An exposed β-strand poses a double chemical problem for an antibody: its backbone is polar and needs hydrogen-bond partners, while its side chains can be greasy and need cover. The site here, on a TusA-family sulfurtransferase from Betaproteobacteria, includes such a strand, together with the loop leading into it, neighboring strands and part of a helix. Every structure and outcome described below is a computed prediction, and none has been measured.

Target sequence: MIEANLVVDASNKTCPLPVLYAKKALQTLSVNDTLLIICTDLKAEDDLKNFCKKKGHLYVSGELKDDKLFIILKKC

Starting antibody Fv: VH: QVQLVQSGAEVKKPGASVKVSCRASGYILKDDASSWVRQAPGQGLEWMGWIHASLGLTDYSQKLQGRVTMTTDTSTNTVYMELRTLQSDDTAVYYCARGGLRVLNDDDPRGMDVWGQGTTVTVSS VL: DVVMTQSPLSLPVTLGQPASISCRSSQSLLDGDGNNYLNWFQQGPGQSPRRLIYKASNRASGVPDRFSGSGSGTDFTLKISRVEAEDVGVYYCMQSRTFRLTFGGGTKVEIK

Predicted complex (target, then binder):
Amino acid sequence: MIEANLVVDASNKTCPLPVLYAKKALQTLSVNDTLLIICTDLKAEDDLKNFCKKKGHLYVSGELKDDKLFIILKKC
Amino acid sequence: QVQLVQSGAEVKKPGASVKVSCRASGYILKDDASSWVRQAPGQGLEWMGWIHASLGLTDYSQKLQGRVTMTTDTSTNTVYMELRTLQSDDTAVYYCARGGLRVLNDDDPRGMDVWGQGTTVTVSS
Amino acid sequence: DVVMTQSPLSLPVTLGQPASISCRSSQSLLDGDGNNYLNWFQQGPGQSPRRLIYKASNRASGVPDRFSGSGSGTDFTLKISRVEAEDVGVYYCMQSRTFRLTFGGGTKVEIK
């Protein structure tokens, strides 16, 4: 069961779009809210980890399922 | 014309399962969330869960977790709700509704904007 | 889960007069985007629910302008400026701030 406060569908988007979409989504969230971002570009996982480290957000998890990455981030 | 049409009334015994269908027309069901809401006689609305088939996501109410399963059949543009281990307090009208999942940049007010006609499920011994 | 509390439970009204229904949430429905994720629904006798208000104050398509929503954070109000006979039924608030949606207990509006 995946739980989040907001979903971003970044399917079929490549660098830099998954990170840009995550940044936009986190701006709309409150501190401690979670974001589920769905990606098909496998490089997006490392890009999002780096983005979270740089901006002080938390990379919570990533799961590959049916050729999609389901990534949970937490706004900090 | 956007429409949700549900399957007919059901009478079940305690311990059985029920599977209610909800067929969408006027939009592609798998590209939006579908919610299920029930209403016991004389009671208020109780959200049961939602499913978004294209995103591969589901969420269920804490009360019903473990007893409810929602699925879709994209070939018939239909969503299903199955409730298992029925008891008498599961007697209710069951509604499907379009929406229930917040997605970024969705200014469209699709959060339960279209409702099915309801399906009465009676659980009696 | 977010608990939604409505008052009053029953609201007898006179035709042509205003009506007001309160809804409170156990946590803030205001998000970082400035929106309050609070919805209002009406269910007429023997009917399916229909949505009246979304994001606290936006009327859904086809909803008369005598219906208005207001409030922010944890405290929200639905107002009917001039009650008409077709406004009878049960009104529900619902929060959509979280994935697990929750409804208020309902407010029954009837003509006295």

Numbering runs sequentially along each chain, without an antibody numbering scheme. Binder residues carry the prefix VH or VL, which matters because VL and the target each have a D33.

In the starting model, CDR-H3 pairs its backbone with target V7, and CDR-H2 covers the adjoining sheet. CDR-L1 meets the end of the helix at target T28, while CDR-L3 lies against the N-terminal loop. Each mutant is compared with the template, meaning the best design so far.

Bearing the VL R97→F substitution, the binder is predicted to bind the target less strongly. This CDR-L3 arginine hydrogen-bonds to target S30 and forms a salt bridge with target D33. Phenylalanine can do neither, which probably explains why the mutant has no reliable binding pose.

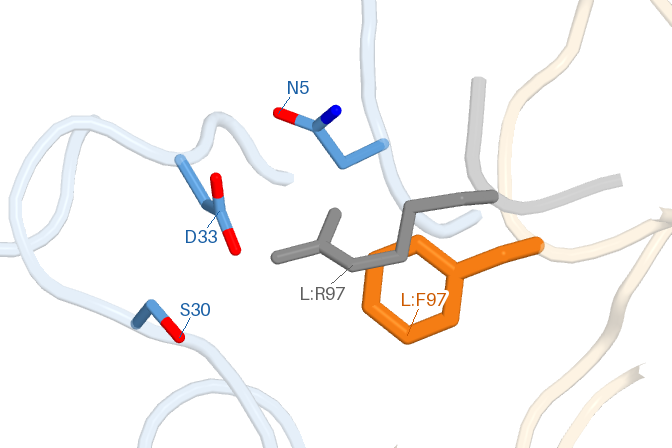
VL R97→F near target N5, S30 and D33, with the old side chain gray, the new one orange and target residues blue. These views use one predicted model apiece and draw its polar contacts as dashes; the text goes by what most predictions agree on, which may be fewer bonds.

With VH L101→W, the predicted affinity falls. The leucine, in CDR-H3, rests against target V7, whereas the tryptophan mutant cannot be placed on the target with confidence. An indole ring may be too bulky this close to the paired strands.

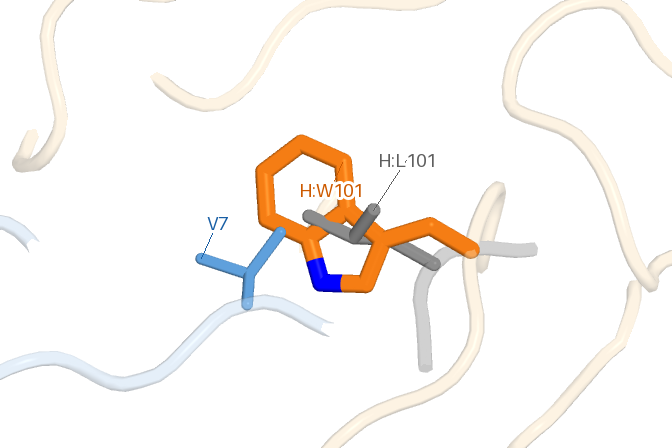
VH L101→W beside target V7.

What is modeled next is VH S54→D, and it appears to leave binding unaffected. Serine and aspartate make the same hydrogen bond from the CDR-H2 backbone to target K68, and no salt bridge appears. A backbone contact can be indifferent to the side chain, as this one seems to be. The template keeps its serine.

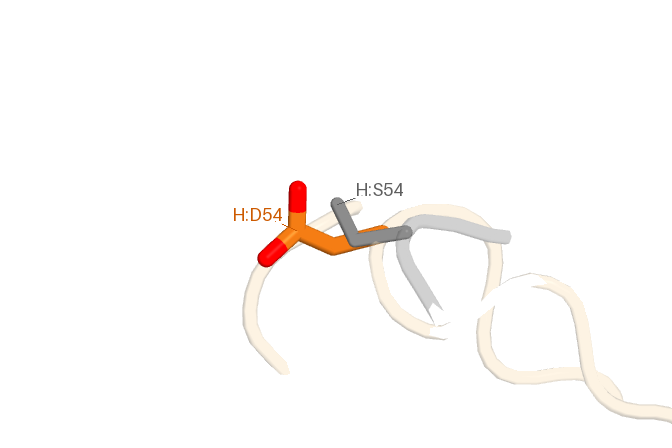
VH S54→D, with no target residue close enough to be drawn.

Honestly, the VH R102→E mutant looks like a step backward in the model. The arginine lies against target L6 while its backbone pairs with target V7; with glutamate, no convincing pose emerges. Glutamate has the same backbone groups, so the likely trouble is its shorter reach or its reversed charge.

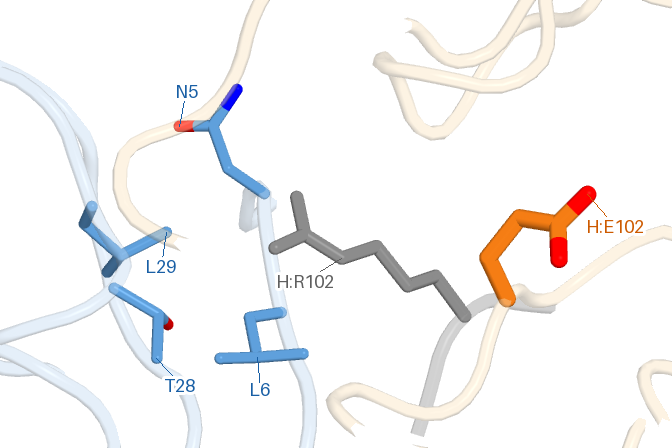
VH R102→E laid onto the template's pose, with target N5, L6, T28 and L29.

Bearing VH L57→N, the binder is expected to hold the target less tightly. This CDR-H2 leucine covers a hydrophobic patch formed by target V7, L36 and F70. Asparagine brings a short, polar amide that presumably covers it poorly, and the mutant's position on the target becomes uncertain.

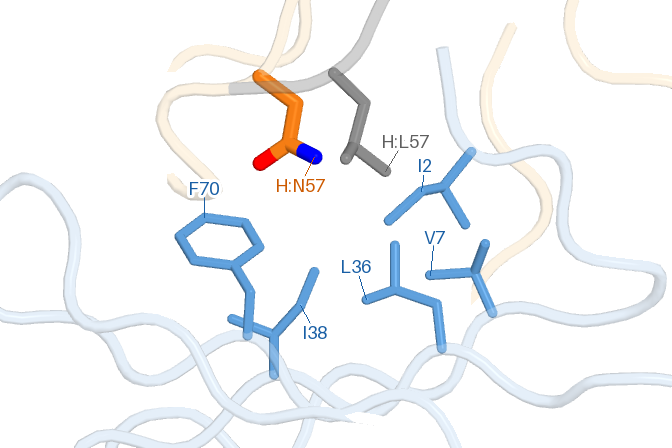
VH L57→N among target I2, V7, L36, I38 and F70.

With VL D31→T, the predicted affinity rises sharply. The CDR-L1 aspartate touches target L29 and hydrogen-bonds to the backbone of target S30, but it also sits near the like charge of target D33. Threonine only grazes target T28 and S30. Meanwhile, the VL G32 backbone gains a hydrogen bond to target S30, and VL R100 loses its salt bridge to target E3. Relief of charge repulsion plausibly outweighs the lost contacts. This mutant becomes the template.

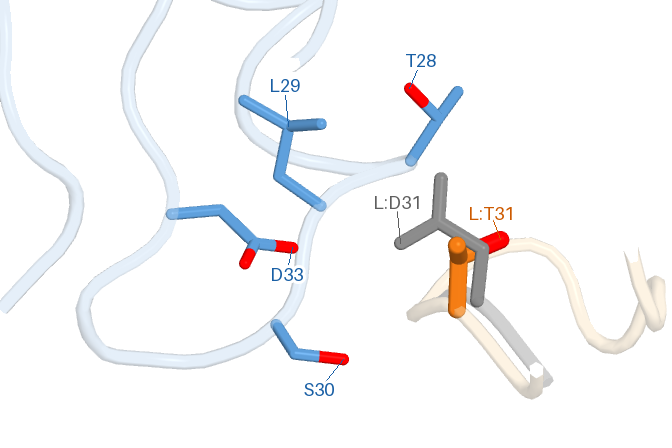
VL D31→T near target T28, L29, S30 and D33.

The substitution modeled now is VL G32→S, and it appears to impair binding. The glycine backbone hydrogen-bonds to target T28 and S30. Serine trades those bonds for one to the backbone of target L29, and VL T31 picks up another to the backbone of target T28. The exchange seems a poor one, perhaps because this loop fits best with no side chain here.

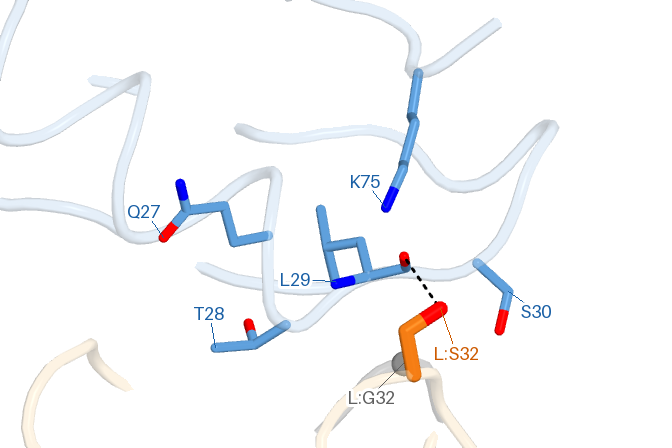
VL G32→S with target Q27, T28, L29, S30 and K75.

Frankly, VH R102→E, modeled on the template that now carries VL T31, looks like a long step backward. Arginine still covers target L6 and pairs with target V7, and glutamate again yields no trustworthy pose. The change in CDR-L1 evidently does not make up for losing this long, positive side chain.

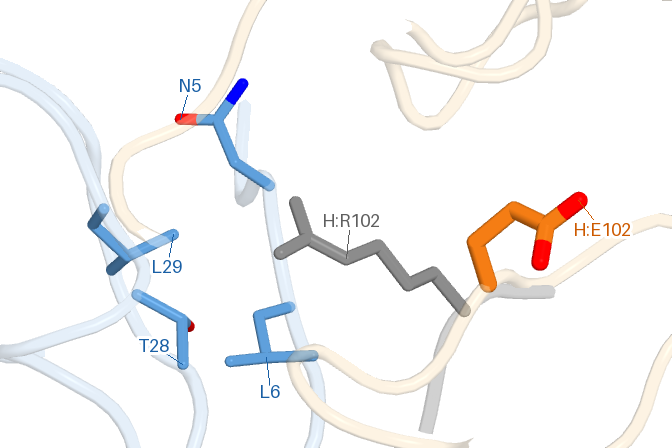
VH R102→E superposed on the template's pose, with target N5, L6, T28 and L29.

Bearing VL G32→T, the binder is predicted to bind far less strongly. Threonine presses against target T28 and L29 and hydrogen-bonds to the latter's backbone, but glycine's bonds to target T28 and S30 disappear. Serine costs something and the larger, β-branched threonine costs more, which suggests that any side chain disturbs the backbone fit, even while making new contacts.

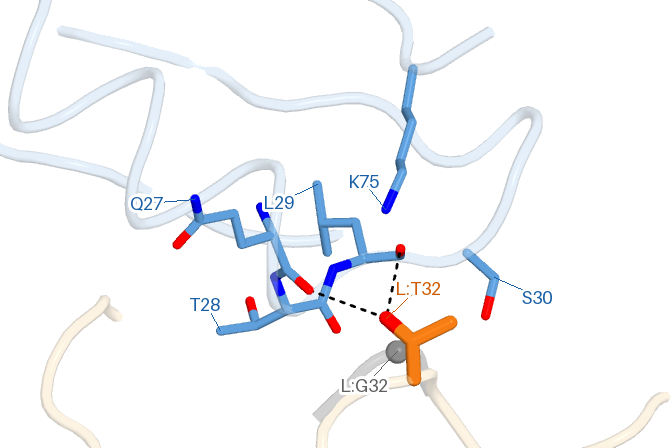
VL G32→T with target Q27, T28, L29, S30 and K75.

With VL F99→V, the computed affinity drops. The CDR-L3 phenyl ring spans target A4, N5, L6 and V7, whereas valine reaches only target A4. VH L57 and VH D59 gain contact with target I2, but apparently not enough to replace that broad, flat cover.

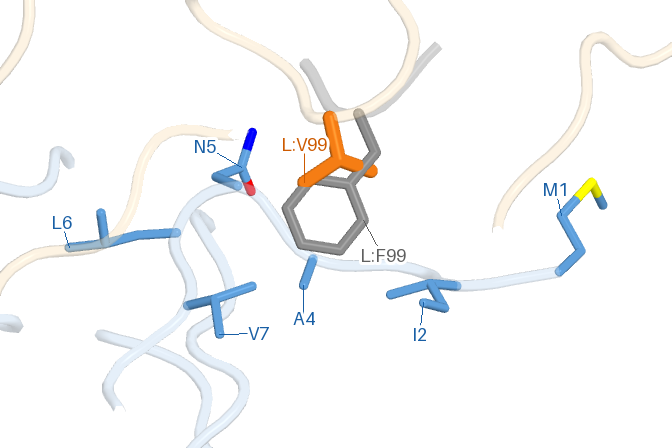
VL F99→V beside target M1, I2, A4, N5, L6 and V7.

The model next receives VL D33→Q, which appears to impair binding severely. This CDR-L1 aspartate nestles against target T28 and shares a main-chain hydrogen bond with it. The glutamine mutant has no dependable pose. The short carboxylate may help shape the loop, although the contacts alone do not explain so large a loss.

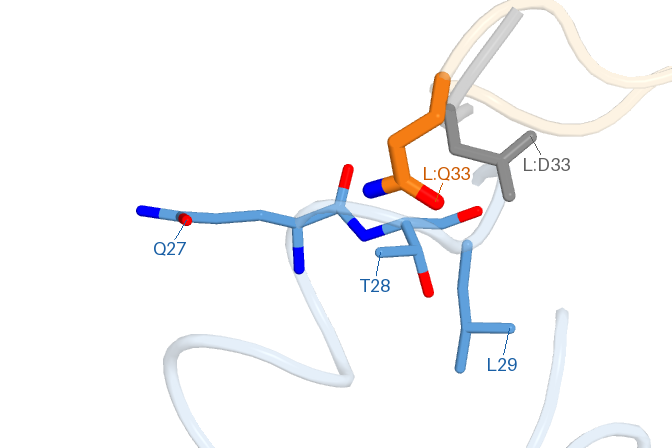
VL D33→Q laid onto the template's pose, with target Q27, T28 and L29.

Honestly, the VH L55→I mutant looks like a setback in the prediction. Both isomers lie against target D9 and I38, and isoleucine even adds a hydrogen bond from its backbone to target K68. Elsewhere, VH V103 loses touch with target V7. Moving the branch toward the backbone may shift CDR-H2, but the contacts offer no clear cause.

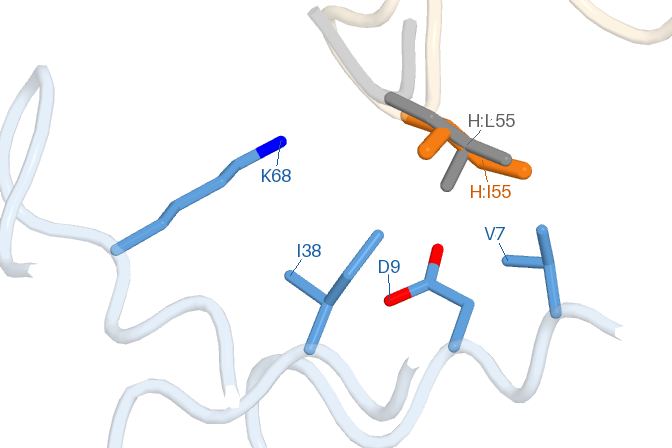
VH L55→I with target V7, D9, I38 and K68.

Bearing VH L104→W, the binder is predicted to bind much more strongly. The CDR-H3 leucine sits between strand and helix, touching target L6, V8 and A25 while its backbone pairs with target V7. Tryptophan keeps all of this and extends to target Y21 and K24. The indole likely fills space that leaves leucine short, and a lysine's aliphatic stem makes a good surface for a ring. VH V103 again loses target V7, so that contact seems dispensable. This mutant becomes the template.

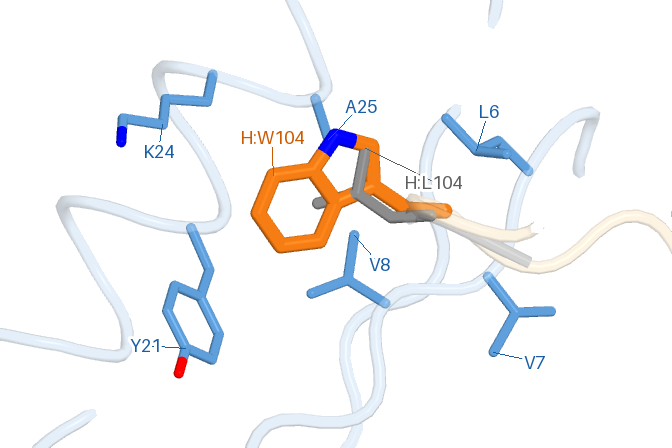
VH L104→W among target L6, V7, V8, Y21, K24 and A25.

With VH G56→S, the predicted affinity stays about where it was. The CDR-H2 glycine only brushes target F70. Serine adds a hydrogen bond to target K68, and VL F99 gains contact with target L36. A surface hydrogen bond often just replaces one with water, which may be why nothing comes of it. The glycine stays.

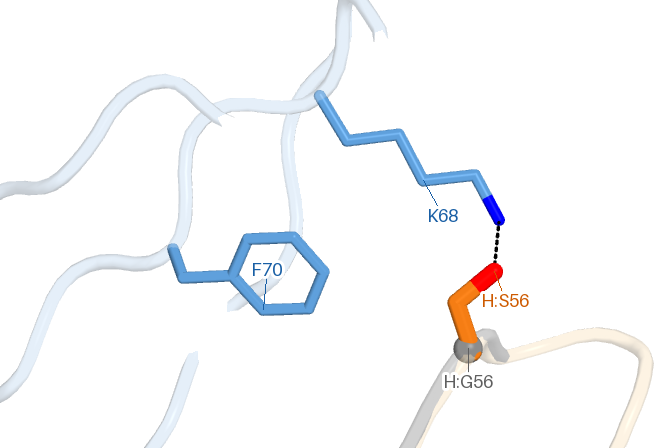
VH G56→S near target K68 and F70.

What is modeled here is VH L101→W on the template carrying VH W104, and it appears to impair binding greatly. Leucine sits firmly on target V7, while tryptophan scarcely reaches it. As on the starting design, the ring probably cannot fit where leucine does. The same substitution thus has opposite effects at two nearby positions in one loop.

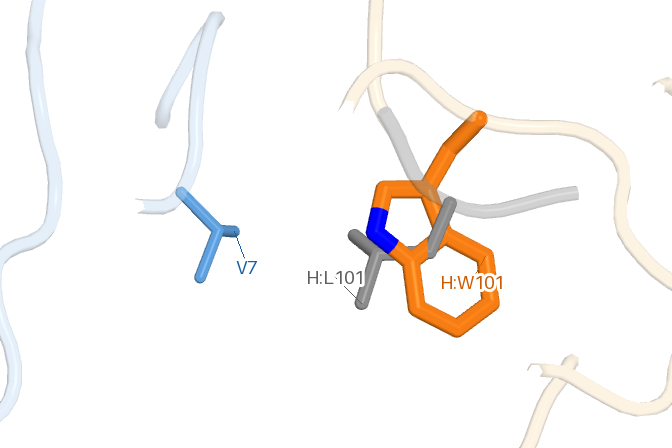
VH L101→W beside target V7.

Candidly, the VL F99→Y mutant looks like a step backward for predicted binding. Phenylalanine now covers target I2 and the run from A4 to V7, but tyrosine retains only target A4, just as valine does. Its hydroxyl may be hard to accommodate against this surface, pushing the ring away. Being aromatic is apparently not sufficient.

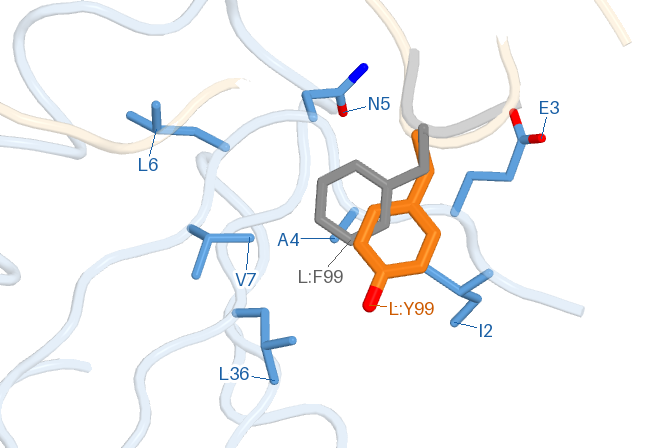
VL F99→Y with target I2, E3, A4, N5, L6, V7 and L36.

Bearing VL T98→L, the binder is expected to bind with much the same strength. This CDR-L3 threonine skims target A4 and N5, and leucine skims only the latter. VH R102 gains a hydrogen bond to the backbone of target N5, without evident benefit. The position seems too peripheral for extra hydrophobic bulk to matter, and the threonine stays.

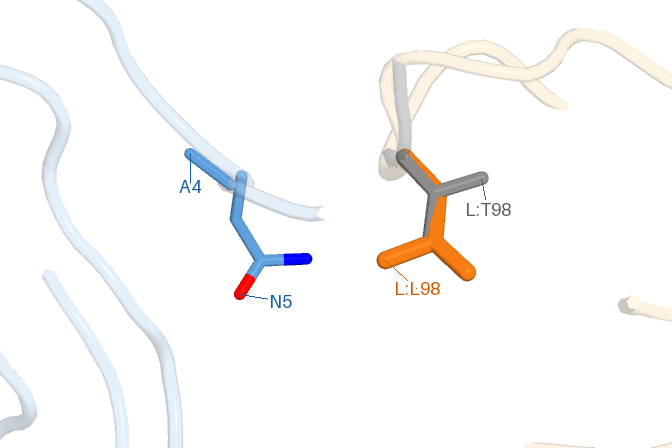
VL T98→L near target A4 and N5.

With VH L57→K, the predicted affinity rises. Leucine here contacts target V7, L36, I38 and F70, while lysine keeps only target L36. The gains lie in CDR-H3, where the backbones of VH G100 and VH R102 form hydrogen bonds to target N5, and VH R102 also settles against it. Unlike asparagine, lysine has a long aliphatic stem, which may preserve some cover while letting the interface readjust. The local contacts alone do not explain the improvement. This mutant becomes the template.

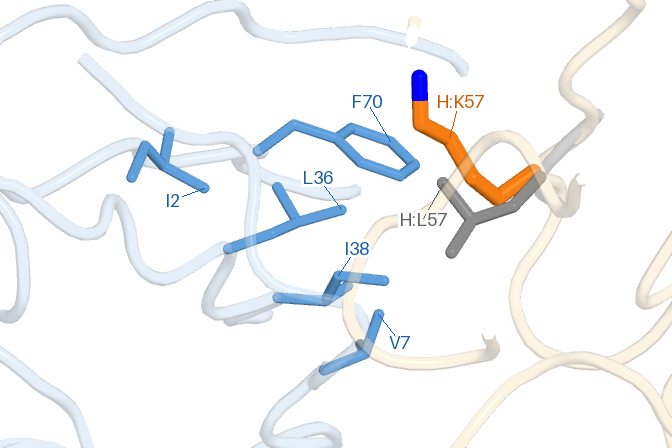
VH L57→K among target I2, V7, L36, I38 and F70.

The best design overall therefore carries VL D31→T, VH L104→W and VH L57→K. It is predicted to bind far better than the starting Fv, with a confidently modeled interface.

Its sequence: VH: QVQLVQSGAEVKKPGASVKVSCRASGYILKDDASSWVRQAPGQGLEWMGWIHASLGKTDYSQKLQGRVTMTTDTSTNTVYMELRTLQSDDTAVYYCARGGLRVWNDDDPRGMDVWGQGTTVTVSS VL: DVVMTQSPLSLPVTLGQPASISCRSSQSLLTGDGNNYLNWFQQGPGQSPRRLIYKASNRASGVPDRFSGSGSGTDFTLKISRVEAEDVGVYYCMQSRTFRLTFGGGTKVEIK

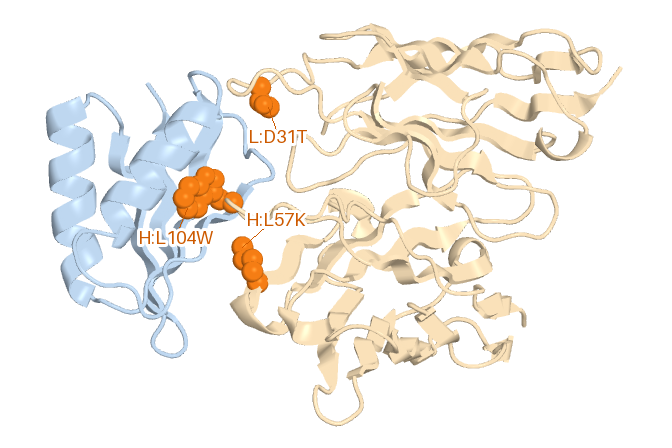
The whole final complex, with the target pale blue, the binder pale orange and the side chains that differ from the start as orange spheres.

The predictions favor a binder that pairs its CDR-H3 backbone with target V7 and surrounds that strand with closely fitted side chains. They favor tryptophan at VH 104, between strand and helix, but the smaller leucine at VH 101, and arginine over glutamate at VH 102. VL 99 does best with phenylalanine across the N-terminal segment, where valine and tyrosine both lose cover. On the sheet, VH 55 prefers leucine to isoleucine, and VH 57 prefers a long side chain, with lysine ahead of leucine and asparagine behind it.

Around target T28, S30 and D33, the models favor neutral threonine at VL 31, glycine at VL 32, aspartate at VL 33 and arginine at VL 97. The substitutions tried at VH 54, VH 56 and VL 98 make little predicted difference. What the predictions disfavor is a negative charge near target D33 or the loss of its salt bridge, a side chain at VL 32, excess bulk at VH 101, and a short polar residue over the sheet's hydrophobic patch.